Binder mutations at the surface of a Bacillales peptidase

The target was a peptidase from Bacillales, or possibly one domain of it. Its binding site consisted mostly of loops, with aromatic, polar and basic side chains.

Target sequence: METQPYRYEAIFSLGHNCQVAAQLKRNGLRRQAGPWDWFNFASTADFCGMIRRRLEGFMQLEHLEIYGKSVNTYYVRDRQSTCLSFHDFKNTPDQPPLHDYAEFRERLDRRIARFNDCLASGQSVLLVRIIQHQQDAEAIYASIHETYANPHISMLFILHGEDSDIVELPSFAEDARLVRIPKGRTWEGDTEAWAAILSKIRLA

Starting minibinder, 75 residues: MTEKEKVELIKEDLLEFGKKEGPEIYEIVKEAAEGELKTLEDAKKFMRELQAKNVGNEELSNLYTSNFYNGAKED

Computed backbone of the complex, before any changes:
């Protein structure tokens, strides 16, 4: 029998990279930007630490370190959180590095407030994260539920595999789903696999 | 900035990336930069092919998105 769609009042990417936000958007599930969308934040322990602080201190100017660049942007590390930014700070030849920090800060602060308010509100929320190791899921799940007193937060954890199979993995909780999908050929990942795993999810 | 100027800057980014990755990648990038990368579309296509041969290379993915993707500013 066909299963019923799952409906959520909000859906956010938790990263760890840009693929999640891009695929949520492609599938009509990204109504609004979240604070994690466009970073590389792979360290589970540091990510959980930032969750427990409700992003207090995240990407503060005095913690930022420029460690590289492309033609268009500076590569920036938040030394406190270990989060990496590749897309936020323009490399403009006649401007000092990080000249656009104030605009970035205002945008990030709106996204942080939105995320925190939504998770604290009692709304039904789906959080989606790509993880490198299956055991990371339980740590992240615990950090979210320890921080936000909302019993209606559900989580979808994505692992990348080397083959073409989509595999539902055993989970540790009814409101946590773990799925291994093909890596895909580009940063966006495997669009057909994402569409399949998101097919029963609806944004209310 | 003209398309030709943007392509030249992207070539510089690619060569710097290749130097960090090692001699095999550097030779691939150098040959492309010397010959086939004439337009932004050439550069985009080349980087997609390079990504396909180096699946999971996050620095390469970030180099691509920093040059060709603007989603970070959408609210």
């Amino acid at each position: 029998m066909e299963t019923q769609p799952y409906r959520y009042e909000a859906i956010f990417s938790l990263g760890h990279n840009c693929q999640v936000a891009a695929q949520l958007k492609r599938n009509g599930l990204r109504r609004q930007a979240g604070p994690w969308d466009w970073f590389n934040f792979a360290s589970t322990a540091d990510f959980c630490g930032m969750i427990r602080r409700r992003l207090e201190g995240f990407m503060q100017l005095e913690h930022l370190e420029i460690y590289g660049k492309s033609v268009n942007t500076y590569y920036v590390r938040d030394r406190q959180s270990t989060c990496l930014s590749f897309h936020d700070f323009k490399n403009t030849p006649d401007q000092p590095p990080l000249h656009d920090y104030a605009e970035f800060r205002e945008r990030l602060d709106r996204r942080i407030a939105r995320f925190n308010d939504c998770l604290a509100s009692g709304q039904s929320v789906l959080l989606v994260r790509i993880i490198q190791h299956q055991q990371d899921a339980e740590a992240i799940y615990a950090s979210i539920h320890e921080t936000y007193a909302n019993p209606h937060i559900s989580m979808l954890f994505i692992l990348h595999g080397e083959d073409s199979d989509i595999v539902e993995l055993p989970s540790f909780a009814e409101d946590a789903r773990l799925v291994r999908i093909p890596k895909g050929r580009t940063w966006e990942g495997d669009t057909e696999a994402w569409a399949a795993i998101l097919s029963k999810i609806r944004l209310a | 900035m003209t398309e030709k100027e943007k392509v030249e800057l992207i070539k510089e980014d690619l060569l710097e990336f290749g130097k960090k990755e090692g001699p095999e990648i550097y030779e691939i990038v150098k040959e492309a930069a010397e010959g086939e990368l004439k337009t932004l579309e050439d550069a985009k296509k080349f980087m997609r092919e390079l990504q396909a041969k180096n699946v999971g290379n996050e620095e390469l993915s970030n180099l691509y998105t920093s040059n060709f993707y603007n989603g970070a500013k959408e609210d």

At the start, the binder's helix 1 lay against target Val71, helix 4 ran past target Phe86, His87 and Trp187, and the C-terminal tail reached target Trp38 and several arginines. All structures and binding effects here were computed, and none is an experimental observation. Each mutant was built from and compared with the best design so far, called the reference.

1. With methionine in place of Leu63, valine in place of Lys73 and isoleucine in place of Asp75, predicted binding stayed about where it was. Position 75 lost its salt bridges to target Arg110, Arg111 and Arg114, while position 73 traded an unfavorable approach to target Lys90 for packing against target Arg107. Position 63 remained marginal. Either the effects offset each other or the salt bridges were worth little. The starting design remained the reference.

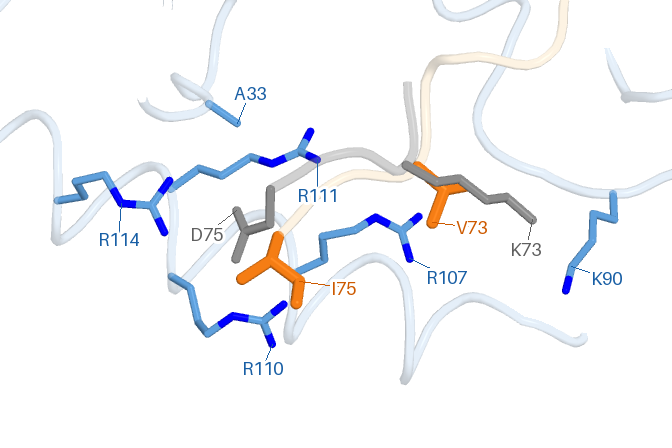
Isoleucine in place of Asp75 and valine in place of Lys73, with old side chains gray, new ones orange, and target residues including Lys90, Arg107 and Arg111 blue. In every panel, a dashed line is a polar contact in that particular model; only those that persist from model to model count as bonds in the text.

2. Swapping in isoleucine in place of Leu63 and proline in place of Gly71 made a far stronger predicted binder. Glycine had offered a backbone hydrogen bond to target Trp38, whereas proline nestled against target Cys18, Trp38, His87 and Trp187. Its rigid, nonpolar ring plausibly suited this aromatic pocket and steadied the tail. Ile63 only grazed target Tyr75, making proline the likelier cause, though neither mutation was tested alone. Both were carried forward.

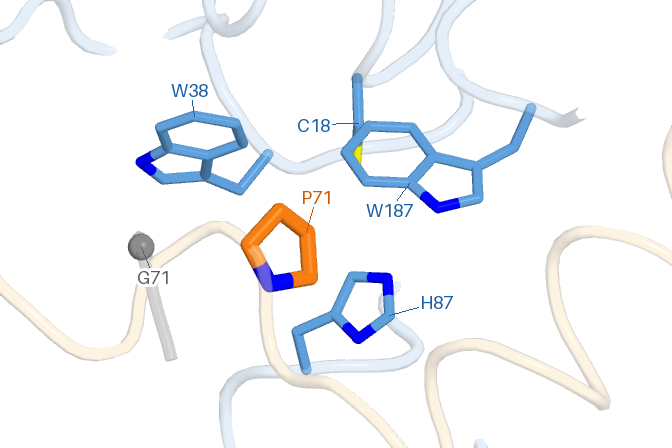
Proline in place of Gly71, with target Cys18, Trp38, His87 and Trp187.

3. Valine in place of Leu9, aspartate in place of Glu58 and isoleucine in place of Pro71, versus the reference: a large predicted advantage to the reference. The mutant could not be placed reliably on the target. Losing proline's fit among the aromatic rings was one possible cause, but Leu9 had also touched target Val71, and Glu58 had hydrogen-bonded to target His16, Asn17 and Asn40. The mutant was dropped.

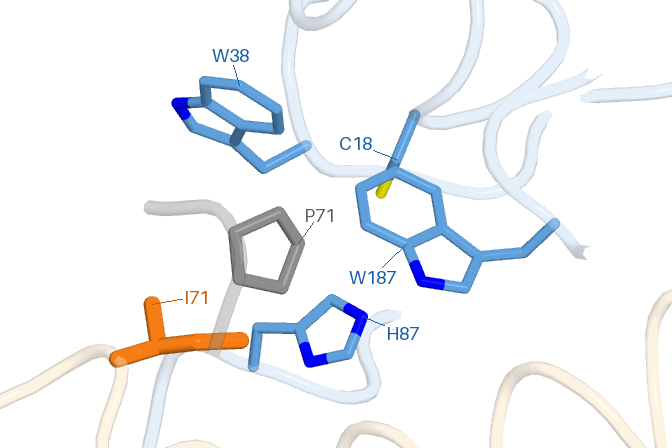
Isoleucine in place of Pro71, laid onto the earlier pose beside target Cys18, Trp38, His87 and Trp187.

4. For glutamine in place of Arg48, the model returned essentially unaltered binding. The arginine, in helix 3, had rested against target Thr186, and glutamine found no lasting partner. That contact therefore seemed dispensable, and the reference stood.

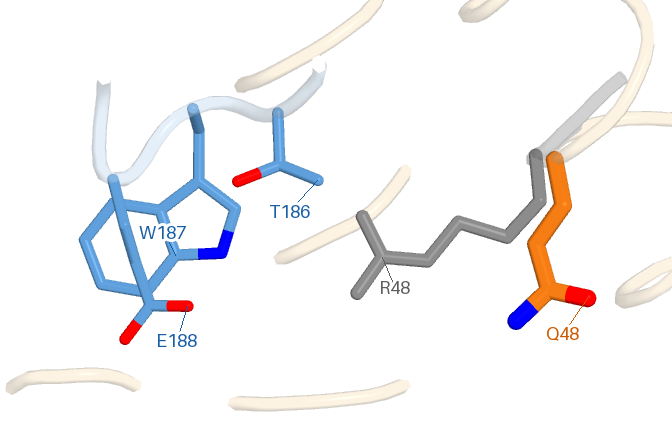
Glutamine in place of Arg48, with target Thr186, Trp187 and Glu188.

5. The mutant with valine in place of Leu9, methionine in place of Ile10 and lysine in place of Glu58 showed no real change in computed affinity. Val9 contacted target Ser70 and Val71, while Met10 only brushed the latter. Lys58 still lay against target His16 but lost glutamate's hydrogen bonds. A new backbone hydrogen bond between binder Ser66 and target Asn72 may have helped compensate. None of the mutations was kept.

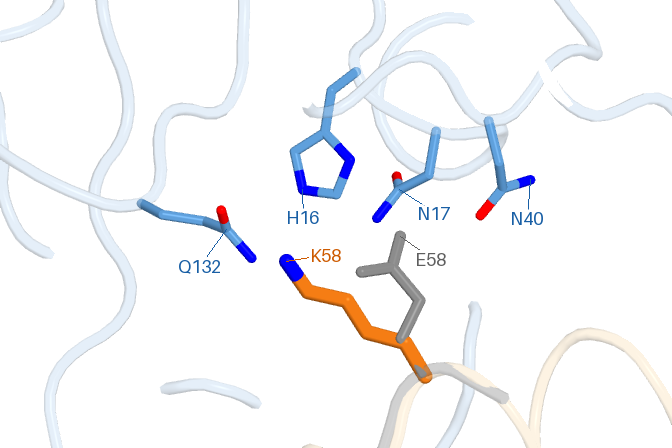
Lysine in place of Glu58, with target His16, Asn17, Asn40 and Gln132.

6. When it came to arginine in place of Glu58, predicted binding got worse. Arginine stayed against target His16, but the hydrogen bonds to target His16, Asn17 and Asn40 disappeared. This polar cluster probably preferred a carboxylate that could accept hydrogen bonds; the accompanying mutations may have masked a similar cost for lysine. Glu58 was retained.

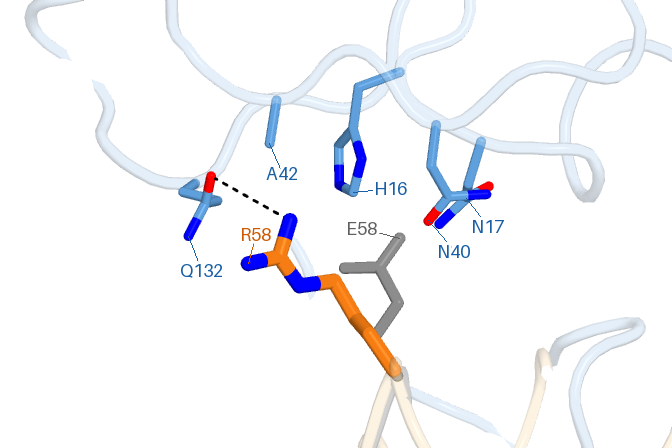
Arginine in place of Glu58, with target residues including His16, Asn17 and Asn40.

7. Putting arginine in place of Lys6 left a far weaker binder in the model. Both side chains lay against target Val71, and the only contact lost was between binder Asn67 and target Ser70. The contacts did not explain so large a penalty for a mutation that preserved charge. The reference was unchanged.

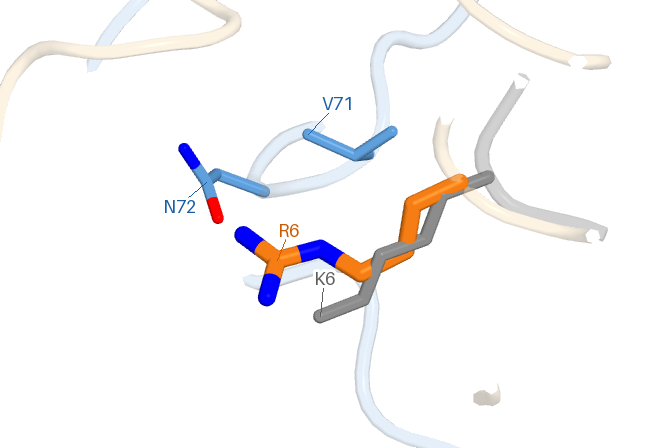
Arginine in place of Lys6, with target Val71 and Asn72.

8. Glutamate in place of Tyr69, set against the reference, gave the predicted advantage to the mutant. Tyrosine had leaned on target Trp187, whereas glutamate formed a hydrogen bond with it. This more directional interaction apparently outweighed both the lost aromatic packing and the nearby negative charge of target Glu188. The mutant became the reference.

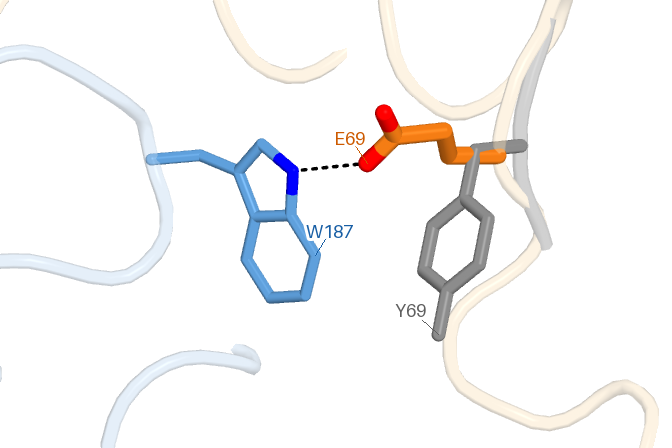
Glutamate in place of Tyr69, with target Trp187.

9. Model output for lysine in place of Leu9, leucine in place of Glu58 and proline in place of Asp75 indicated severely impaired binding. No dependable bound arrangement emerged. The mutations put a charge where leucine had met target Val71, removed the group that hydrogen-bonded to target His16 and Asn17, and took away the acid paired with target Arg30 and Arg111. Any of these could have contributed, and all were discarded.

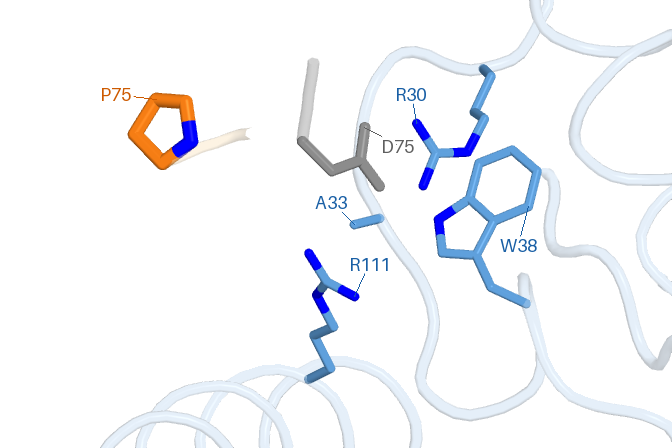
Proline in place of Asp75, laid onto the earlier pose beside target Arg30, Ala33, Trp38 and Arg111.

10. The mutant carrying glutamate in place of Val55, arginine in place of Ser66 and leucine in place of Ala72 suffered a large loss in predicted affinity. Its position on the target was uncertain. Ser66 had sat close against target Tyr75 and Phe86, where arginine may have been too bulky. However, Val55 had contacted the target loop from Lys183 to Arg185, and Ala72 had touched target Trp38, so the cause remained unresolved. The reference stood.

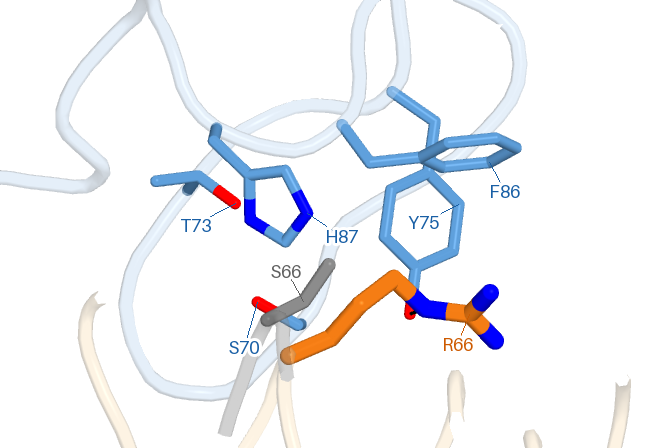
Arginine in place of Ser66, with target Ser70, Thr73, Tyr75, Phe86 and His87.

11. With asparagine in place of Ser61, leucine in place of Ala72 and tyrosine in place of Asp75, modelled binding hardly moved. Asn61 maintained contact with target Trp187, and Leu72 reached both target Trp38 and Trp187. Tyr75 gave up the salt bridges to target Arg30 and Arg111, a loss that the extra packing may have balanced. Leucine at 72 thus looked less likely to have caused the preceding setback. Nothing was carried forward.

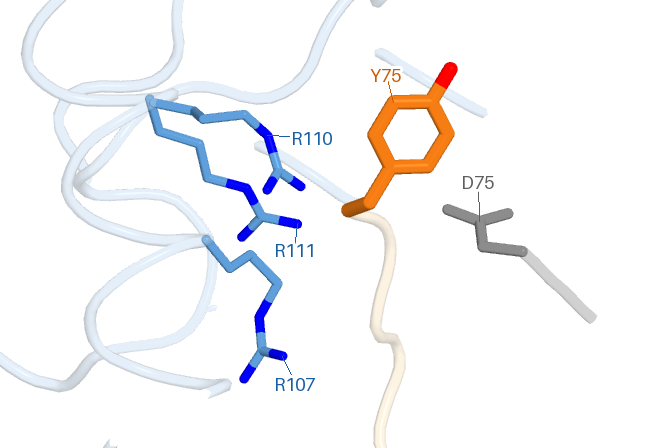
Tyrosine in place of Asp75, with the old binder laid onto the new pose near target Arg107, Arg110 and Arg111.

12. Introducing aspartate in place of Glu58 produced a stronger predicted binder. In the reference, glutamate hydrogen-bonded to target His16 and Asn17; aspartate kept both and also engaged target Asn40. Binder Thr65 and Asn70 gained packing against target His87, although binder Ser66 lost some contacts. The shorter acid may have let helix 4 settle more snugly. It was adopted, and its result alone suggested that it had not caused the loss in mutant 3.

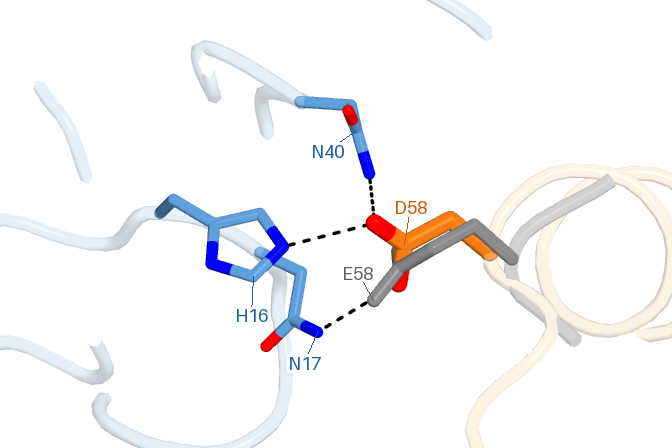
Aspartate in place of Glu58, with target His16, Asn17 and Asn40.

13. Histidine in place of Asn62, versus the reference: the prediction favored the reference. Histidine kept the contact with target Phe86 and added a hydrogen bond to target Asn40. Meanwhile, binder Asp58 stopped packing against target Asn40, as did binder Thr65 against target His87. The larger ring seemed to gain its contact at its neighbors' expense, and Asn62 stayed.

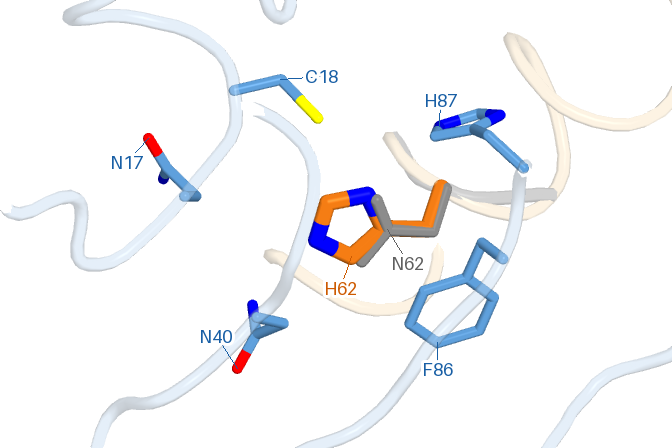
Histidine in place of Asn62, with target residues including Asn40, Phe86 and His87.

14. For glutamine in place of Arg48, now on the updated reference, the model reported much the same binding. Neither side chain held a persistent contact with the target, which supported a peripheral role for this position. The mutation was not kept.

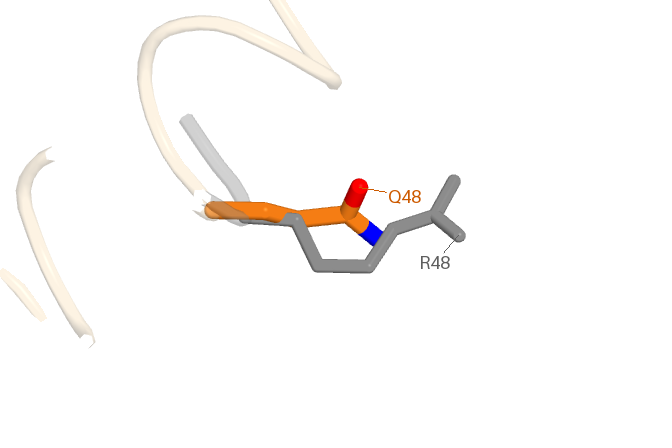
Glutamine in place of Arg48, with no target residue close enough to be drawn.

15. The mutant with alanine in place of Ser66 showed no appreciable change in expected affinity. Contact with target Phe86 lapsed, but the hydrogen bonds to target Ser70 and Asn72 survived because they used the binder's backbone. The hydroxyl appeared unnecessary, though serine remained in the reference.

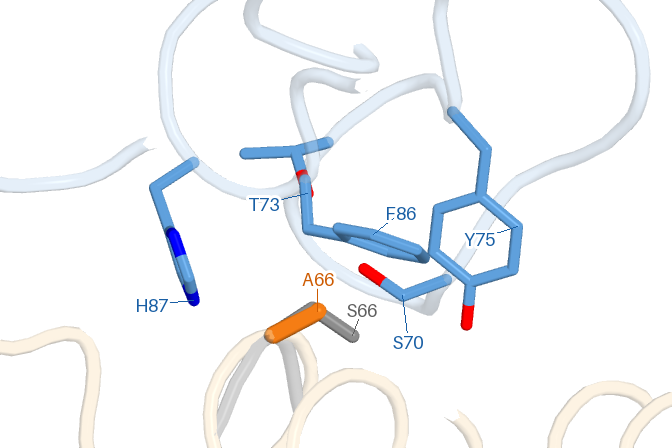
Alanine in place of Ser66, with target residues including Ser70, Tyr75 and Phe86.

16. With leucine in place of Asp13, proline in place of Val55 and alanine in place of Ser61, predicted binding got better. Leu13 lost aspartate's hydrogen bond to target Tyr75, which binder Ser66 now packed against. Pro55 kept only target Lys183 of valine's partners, and Ala61 still met target Trp187. These contacts did not readily explain the gain. Proline may have stiffened its loop and alanine stabilized helix 4, but no mutation was isolated. All three were kept.

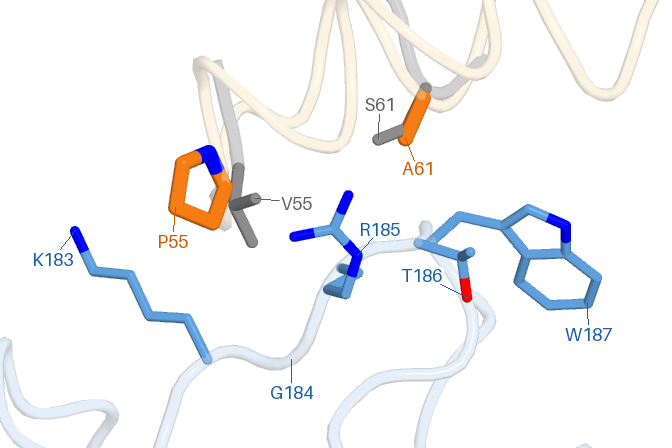
Proline in place of Val55 and alanine in place of Ser61, with target Lys183 through Trp187.

Mutant 16 was the best design overall, with far better predicted binding than the start. It carried Leu13, Pro55, Asp58, Ala61, Ile63, Glu69 and Pro71.

Final sequence: MTEKEKVELIKELLLEFGKKEGPEIYEIVKEAAEGELKTLEDAKKFMRELQAKNPGNDELANIYTSNFENPAKED

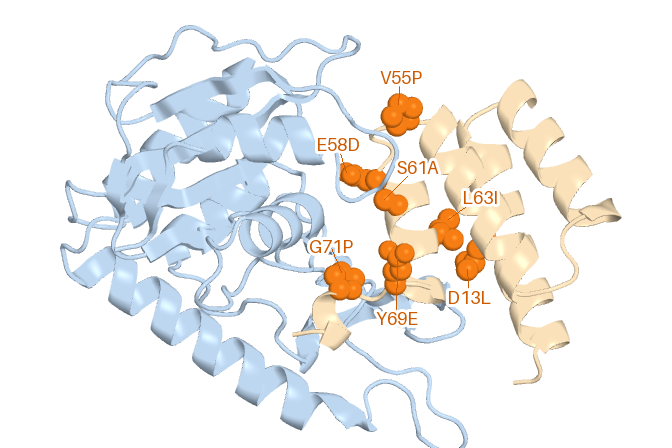
The whole final complex, with the target pale blue, the binder pale orange and side chains that differ from the start as orange spheres.

The predictions favored an interface carried by helix 4 and the tail, and placed it confidently. Single mutations supported a short acid at binder position 58, facing target His16, Asn17 and Asn40, and glutamate at 69, hydrogen-bonded to target Trp187. Combined mutations pointed to proline at 71, among target Cys18, Trp38, His87 and Trp187, and favored binder Leu13, Pro55 and Ala61 as a set. Binder Tyr64 and Thr65 further enclosed target Trp187, while lysine at 6 and aliphatic side chains at 9 and 10 covered target Val71. Either serine or alanine served at 66.

The model disfavored arginine at binder positions 6 and 58 and histidine at 62. Isoleucine at 71, arginine at 66, glutamate at 55, lysine at 9, leucine at 58 and proline at 75 were suspect, but appeared only in combinations. Binder Arg48 could be replaced at little predicted cost, as could Asp75 in some combinations, so a close fit around the target's tryptophans and polar cluster seemed to matter more than salt bridges at the edge.